The target is subunit IIB of a PTS ascorbate transporter from the Terrabacteria group. Its binding site centers on a helix that is hydrophobic at one end and acidic toward the other, flanked by loops and a strand.

Target sequence: MNKLNILFVCGAGLGSSFAAQMSTEDVLNKLGVEAKLDHVDISSAVSMKPDIIITAENFRSQFEKFSLDSSTDIIYLRNIVSKPEIEEKITPVLTAKGVM

The binder is a nanobody that starts as: QVQLVESGGGLVQPGGSLRLSCAASGFTFSDYGIEYMGWFRQAPGQGLEAVAAINLKRGSKYYADSVKGRFTISRDNSKNTLYLQMNSLRAEDTAVYYCAAFTPNMEYGELEIHYWGQGTLVTVSS

Co-folded model of the target and the binder:
Amino acid sequence: MNKLNILFVCGAGLGSSFAAQMSTEDVLNKLGVEAKLDHVDISSAVSMKPDIIITAENFRSQFEKFSLDSSTDIIYLRNIVSKPEIEEKITPVLTAKGVM
Amino acid sequence: QVQLVESGGGLVQPGGSLRLSCAASGFTFSDYGIEYMGWFRQAPGQGLEAVAAINLKRGSKYYADSVKGRFTISRDNSKNTLYLQMNSLRAEDTAVYYCAAFTPNMEYGELEIHYWGQGTLVTVSS
């Protein structure tokens, strides 16, 4: 299948994984891009070798301890529900992956 | 004024099923300003947990890992009612279930909920 696999790593707060997925799916729908979205912990996100990892900026130092697969791109968001920020940062990644 | 009223809770044995309903008033599911509805629960002695949510325009559905494959969120726009079908119930599902309406916004890593129902109790016990 040609669907991208996107994994979210979010904090433990109420509904944070829902909010991240909701906001990103809204942006992907606007861009006409299909993807499988799910949320996982850090170690699972790395081991599952998704096409894209989306996470909050405060997780950067934790992710920098890992060697990501060369096909996996990681996006750090200051505001995980900001559709403008998500669109700005995901667009070049999607273009590079050839899905837009 | 927005009101959310849950119903359908009760006592059920493990492995059983229940369907929760949430009757909404004060807005329609097509009104701007409310993008999502969902179900949240609070087990005895625990904090709130997000269970499921649905995008009111697109119908996209979101589930907590603990309920995936067992629970189904849905809506009936003509009745302005949100549903949660709960199958294969476990003792761990025992909680007060709250209906909620919101537009995604995060404060200190938590989803901000604009409107809450009063809750309906689900007890899963043999």
């Amino acid at each position: 299948m040609n669907k991208l696999n996107i994994l979210f790593v979010c904090g433990a707060g109420l509904g944070s994984s829902f909010a991240a997925q909701m906001s990103t799916e809204d942006v992907l729908n606007k861009l006409g891009v299909e993807a499988k979205l799910d949320h996982v912990d850090i170690s699972s996100a790395v081991s599952m070798k998704p096409d894209i990892i989306i996470t909050a900026e405060n997780f950067r130092s934790q992710f920098e301890k890992f060697s990501l697969d060369s096909s996996t791109d990681i996006i750090y968001l200051r505001n995980i529900v900001s559709k403008p920020e998500i669109e700005e940062k995901i667009t070049p990644v999607l273009t590079a992956k050839g899905v837009m | 004024q927005v009101q959310l009223v849950e119903s359908g809770g009760g006592l059920v044995q493990p492995g059983g099923s229940l369907r929760l309903s949430c009757a909404a008033s004060g807005f329609t599911f097509s009104d701007y300003g409310i993008e999502y509805m969902g179900w949240f629960r609070q087990a005895p002695g625990q904090g709130l947990e997000a269970v499921a949510a649905i995008n009111l325009k697109r119908g996209s559905k979101y589930y907590a890992d603990s309920v995936k494959g067992r629970f189904t969120i849905s809506r009936d726009n003509s009745k302005n009612t949100l549903y949660l079908q709960m199958n294969s119930l476990r003792a761990e599902d025992t909680a007060v279930y709250y209906c909620a309406a919101f537009t995604p916004n995060m404060e200190y890593g938590e989803l901000e909920i604009h409107y809450w129902g009063q809750g309906t109790l689900v007890t899963v016990s043999s």

Numbering runs sequentially along each chain rather than by an antibody scheme, and every mutation is in the binder. All structures and binding outcomes here are predicted by computation; none is measured.

What happens with tyrosine in place of Arg58, in CDR2? This mutation is predicted to diminish binding. Arginine forms salt bridges with the target's Glu25 and Asp26, which neutral tyrosine cannot do. That loss may be the cause, though the variant has no reliable pose to inspect.

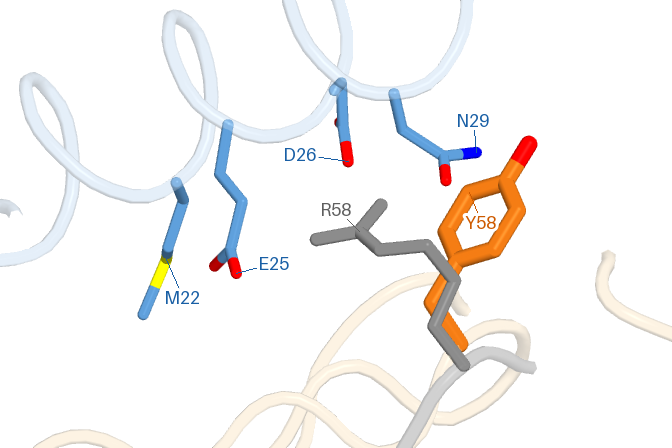
Tyrosine (orange) in place of Arg58 (gray), overlaid near target Glu25, Asp26 and Asn29 (blue). Throughout, dashed lines are the polar contacts of just the one model drawn; a bond that most other predictions lack is treated as absent in the text.

How about isoleucine in place of Pro104, in CDR3? Predicted binding diminishes. Proline rests against the target's Met22 and may also stiffen its own loop, but the variant cannot be placed with confidence, so the reason stays open.

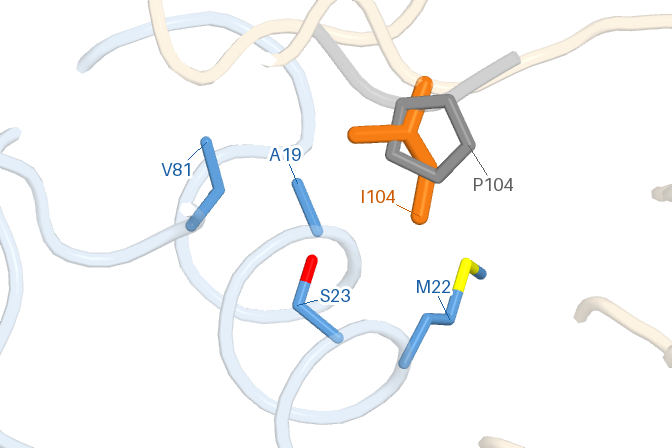
Isoleucine in place of Pro104, with target Ala19, Met22 and Val81.

What does tyrosine in place of Arg58 do alongside arginine in place of Ser60? The pair is predicted to diminish binding. Ser60, also in CDR2, hydrogen-bonds to the target's Glu25. The new arginine keeps a positive charge in the loop, yet no dependable pose emerges.

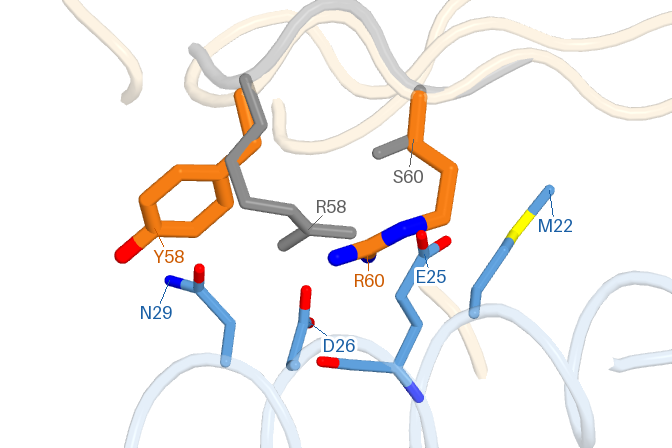
Tyrosine in place of Arg58 and arginine in place of Ser60, overlaid near target Glu25 and Asp26.

What follows from phenylalanine in place of both Tyr36 in CDR1 and Glu110 in CDR3? Binding is expected to diminish. Tyr36 hydrogen-bonds to the target's Asp26 and the backbone of its Met22, while Glu110 lies against target Gly13 and Leu14. Losing the tyrosine hydroxyl could matter, but the pose is uncertain and either mutation may be responsible.

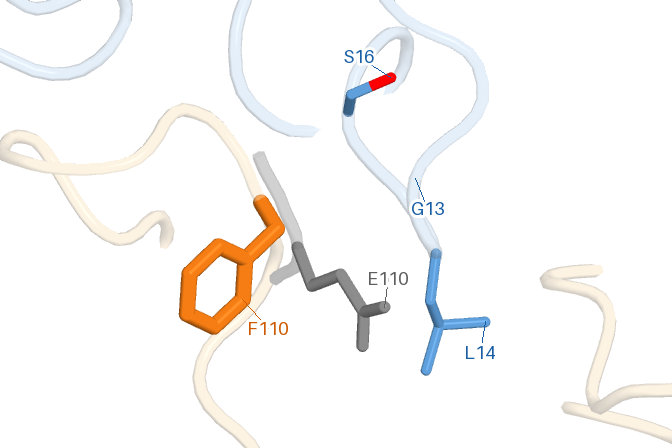
Phenylalanine in place of Glu110, overlaid near target Gly13, Leu14 and Ser16.

And tyrosine in place of Arg58 with lysine in place of Met106? This trial is also predicted to diminish binding. In CDR3, Met106 nestles among the target's Ser16, Ala19, Ile80 and Val81, a largely nonpolar patch. No trustworthy pose shows where lysine goes, and the tyrosine is already unfavorable alone.

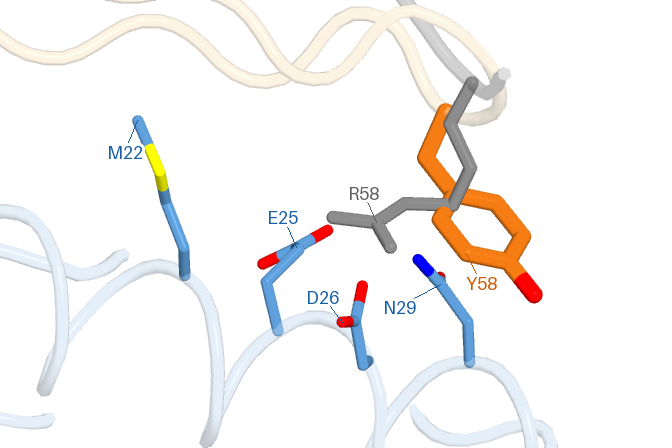
Tyrosine in place of Arg58, with target Glu25, Asp26 and Asn29.

What if tyrosine in place of Arg58 and arginine in place of Ser60 come with glutamine in place of Gly109? Together they are predicted to boost binding, and this variant replaces the start as the working design, against which trials are compared. Gly109, in CDR3, only grazes the target around Leu14, whereas glutamine reaches its Asn79 and Val81 and hydrogen-bonds to its Ile80 backbone. Tyr58 makes little contact, but Arg60 takes over the salt bridge to target Glu25 and bonds to the backbone of target Ala35. Since the CDR2 pair is unfavorable by itself, glutamine makes the difference, probably by anchoring CDR3 to that target loop.

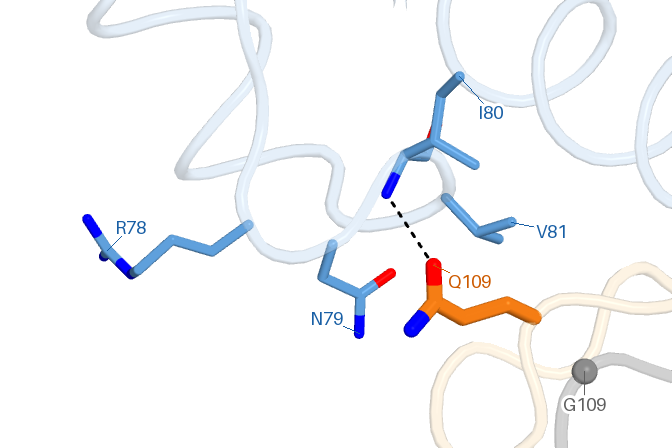
Glutamine in place of Gly109, with the old binder overlaid near target Asn79, Ile80 and Val81.

How does the binder fare with glutamine in place of Tyr62, tryptophan in place of Glu110 and threonine in place of Leu111? Predicted binding diminishes sharply. Tyr62, in CDR2, covers the target's Phe18, Gln21 and Met22. Glu110 and Leu111 both bond to the backbone of target Leu14, and Leu111 also leans on the helix. Smaller polar residues at 62 and 111 plausibly strip away hydrophobic cover, though no reliable pose confirms it.

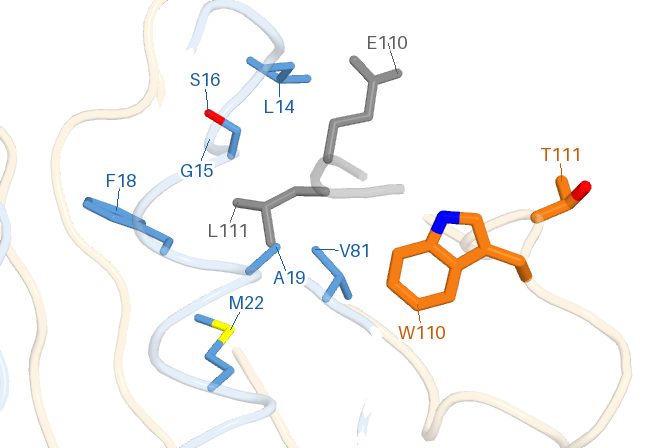
Tryptophan in place of Glu110 and threonine in place of Leu111, overlaid near target Leu14, Phe18 and Ala19.

What does isoleucine in place of Pro104 do in the present working design? Here it is predicted to boost binding, and it is kept. Proline touches the target's Ala19 and Met22; isoleucine spans Ala19 and Val81, nonpolar partners that suit a branched hydrocarbon. Meanwhile, the binder's Arg60 shifts its salt bridge from target Glu25 to Asp26. The opposite outcome in the starting design suggests that isoleucine helps only once its surroundings are anchored.

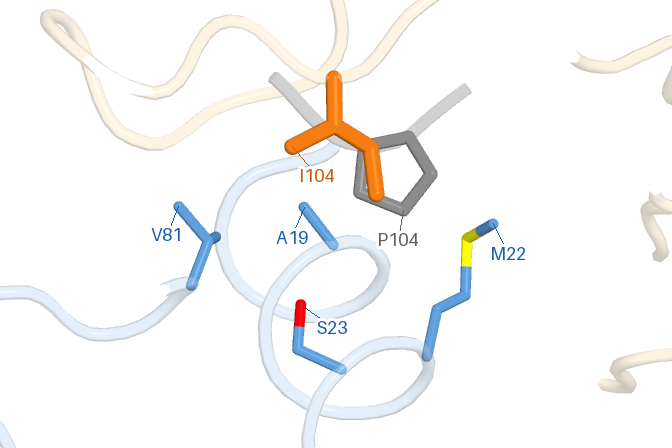
Isoleucine in place of Pro104, beside target Ala19, Met22 and Val81.

What comes of glycine in place of Tyr36? A boost in binding is predicted, so glycine joins the working design. The ring presses on the target's Met22, which glycine hardly reaches. Elsewhere, the binder's Glu35 regains a salt bridge with target Lys83 and its Phe40 again meets target Leu14, while its Arg60 and Tyr62 lose their bonds to Asp26. Removing bulk may let the surfaces settle together better, despite bringing Glu35 near the like-charged Asp26.

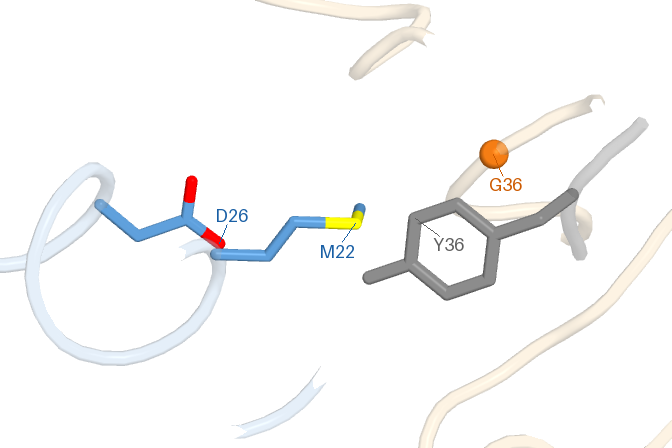
Glycine in place of Tyr36, with target Met22 and Asp26.

What about serine in place of Tyr58 with tyrosine in place of Met106? Predicted binding stays about the same, and neither is kept. Serine trades packing against the target's Asp26 and Asn29 for a hydrogen bond to its Glu25. Tyr106 preserves the backbone bond to target Asn79 but leaves Val81, and the binder's Glu35 loses its salt bridge. Gains and losses may cancel.

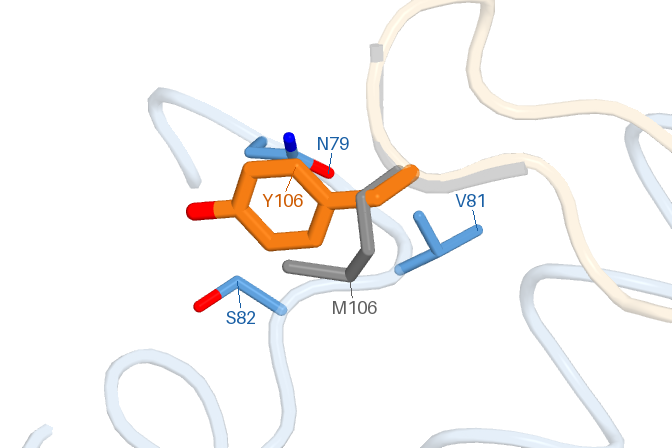
Tyrosine in place of Met106, with target Asn79, Val81 and Ser82.

How does phenylalanine in place of Leu111 play out? It is predicted to diminish binding greatly. The ring still contacts the target's Gly15, Phe18 and Ala19, and even adds Met22, but the backbone-to-backbone hydrogen bond with target Leu14 disappears. The larger side chain probably pushes the main chains apart, a cost that extra packing does not repay.

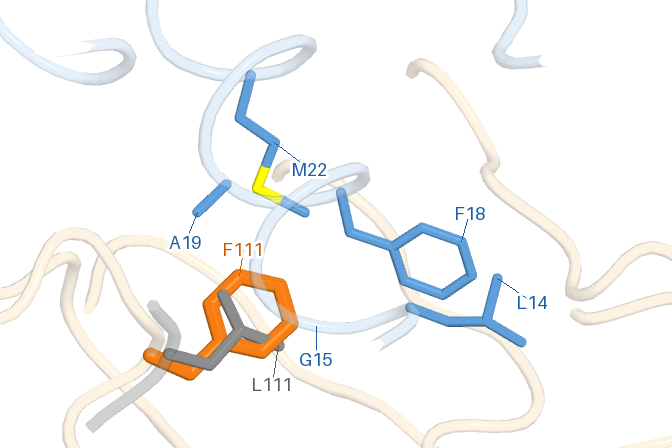
Phenylalanine in place of Leu111, with target Leu14, Phe18 and Met22.

What if alanine in place of Gln109 and glycine in place of Glu110 accompany phenylalanine in place of Leu111? Again, binding is expected to diminish steeply. Alanine retains only contact with the target's Val81, and glycine merely brushes its Ala19. All three positions lose their hydrogen bonds to the target backbone, although phenylalanine alone could account for a large drop.

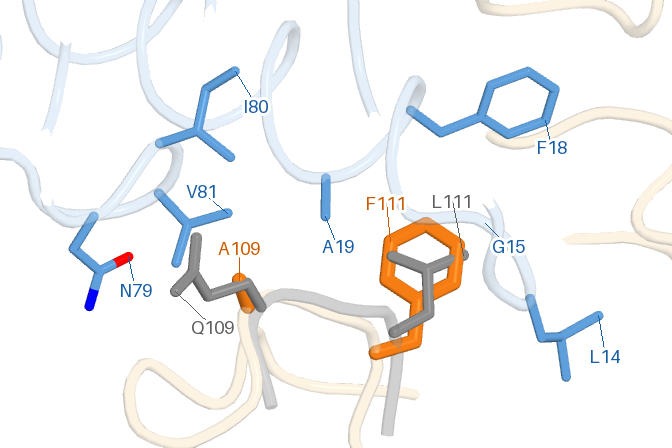
Phenylalanine in place of Leu111 and alanine in place of Gln109, with target Leu14, Phe18, Ile80 and Val81.

What results from lysine in place of both Asn55 and Tyr62, plus tyrosine in place of Gln109? The combination is predicted to diminish binding severely. Asn55, in CDR2, hydrogen-bonds to the target's Glu25 and Asp26, Tyr62 to its Glu25, and Gln109 to its Ile80 backbone. Lysines might seem suited to an acidic patch, but charge may not replace these fitted contacts. Without a credible pose, the causes cannot be separated.

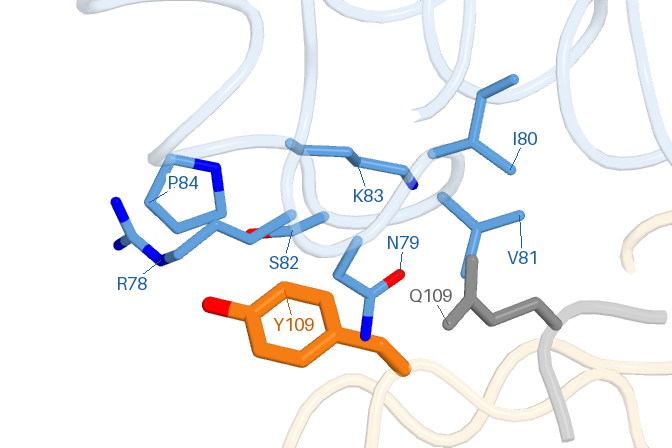
Tyrosine in place of Gln109, overlaid near target Asn79, Ile80 and Val81.

Where does methionine in place of Glu110 lead? It leaves predicted binding essentially unchanged, so glutamate stays. Methionine gives up the hydrogen bond to the target's Leu14 backbone and lies against its Gly13 and Ser16 instead, apparently an even exchange.

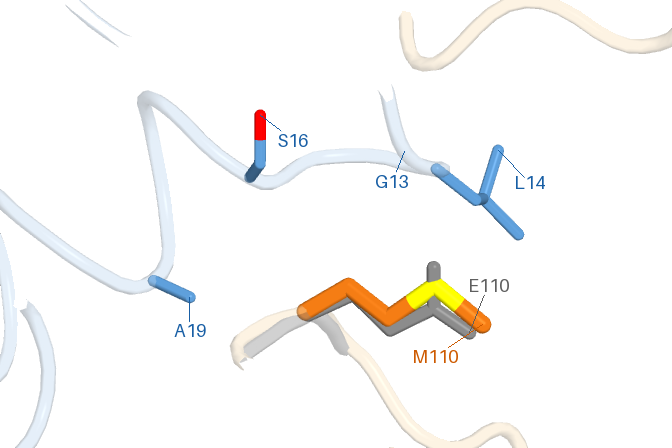
Methionine in place of Glu110, with target Gly13, Leu14 and Ser16.

What is the effect of glycine in place of Tyr58? Binding is predicted to diminish. Tyrosine rests on the target's Asp26 and Asn29, while glycine holds no lasting contact. Together with the serine trial, this suggests that the position benefits from a side chain that engages the helix.

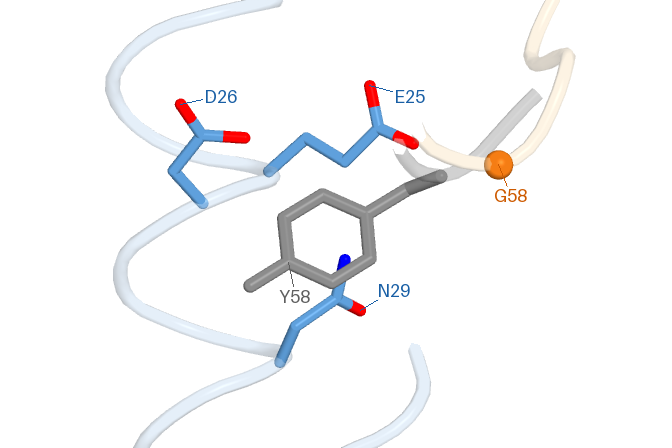
Glycine in place of Tyr58, with target Glu25, Asp26 and Asn29.

And tryptophan in place of Tyr62? This mutation is predicted to diminish binding drastically. Tryptophan keeps the target's Phe18 but loses Gln21, Met22 and the hydrogen bond to Glu25. The binder's Asn55 also lets go of Glu25, and its Leu48 of target Leu14, so the bigger ring seems to unsettle the wider interface.

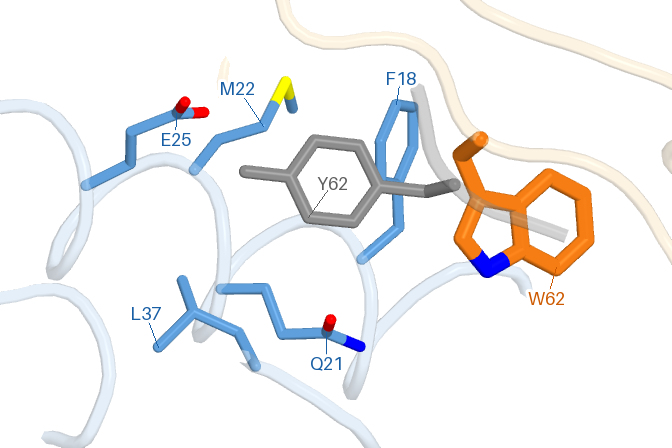
Tryptophan in place of Tyr62, with target Phe18, Gln21, Met22 and Glu25.

What do glutamate in place of Met106 and valine in place of Ile113 bring to CDR3? They are predicted to boost binding, and both are kept. Glutamate maintains the backbone bond to the target's Asn79 and contact with its Val81, but leaves Ser82. Valine scarcely reaches target Leu14, which isoleucine packs against. These contacts do not explain the gain, and neither mutation can be credited alone.

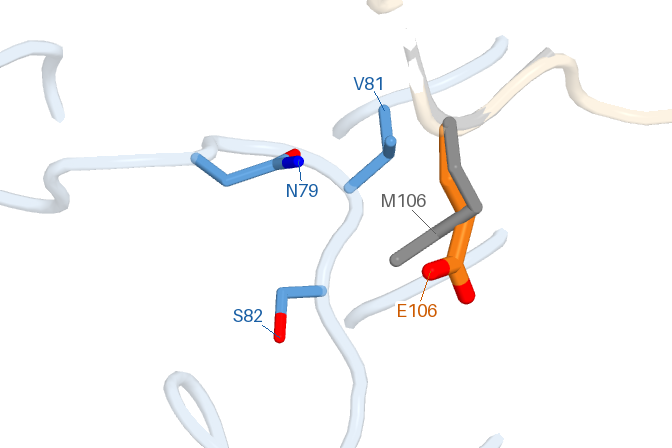
Glutamate in place of Met106, with target Asn79, Val81 and Ser82.

This working design is the best overall, with a confidently modelled interface and far better predicted binding than the start. It carries Gly36, Tyr58, Arg60, Ile104, Glu106, Gln109 and Val113.

Final sequence: QVQLVESGGGLVQPGGSLRLSCAASGFTFSDYGIEGMGWFRQAPGQGLEAVAAINLKYGRKYYADSVKGRFTISRDNSKNTLYLQMNSLRAEDTAVYYCAAFTINEEYQELEVHYWGQGTLVTVSS

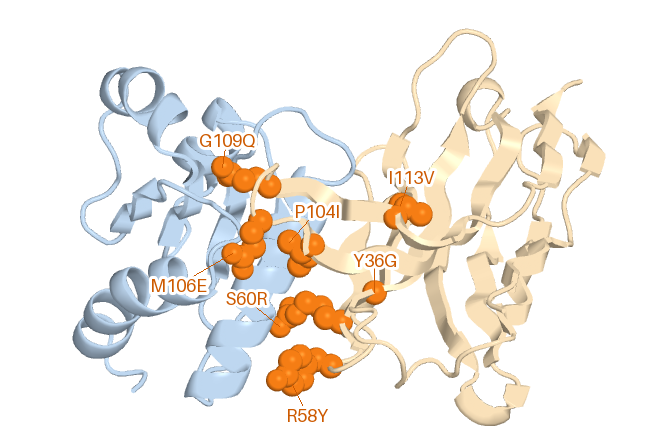
The whole final complex, with the target pale blue, the binder pale orange and side chains that differ from the start as orange spheres.

The predictions favor a binder that covers the target's Leu14, Phe18, Ala19 and Met22 with closely fitting hydrophobic groups. Tyrosine at 62 and leucine at 111 appear central, supported by Phe40, Leu48, Ala50, Ala53 and Phe102. Around the target's acidic Glu25 and Asp26, they favor hydrogen-bond donors such as Asn55 and Arg60, with a side chain at 58 that reaches the helix. For the target loop from Asn79 to Val81, they favor glutamine at 109 to bond with the backbone and, in that setting, isoleucine at 104. Position 36 does well as glycine, while 106 and 110 accept some variety. What the predictions discourage is enlarging 62 or 111, stripping 58 to glycine, and giving up the main-chain hydrogen bond between the binder's Leu111 and the target's Leu14.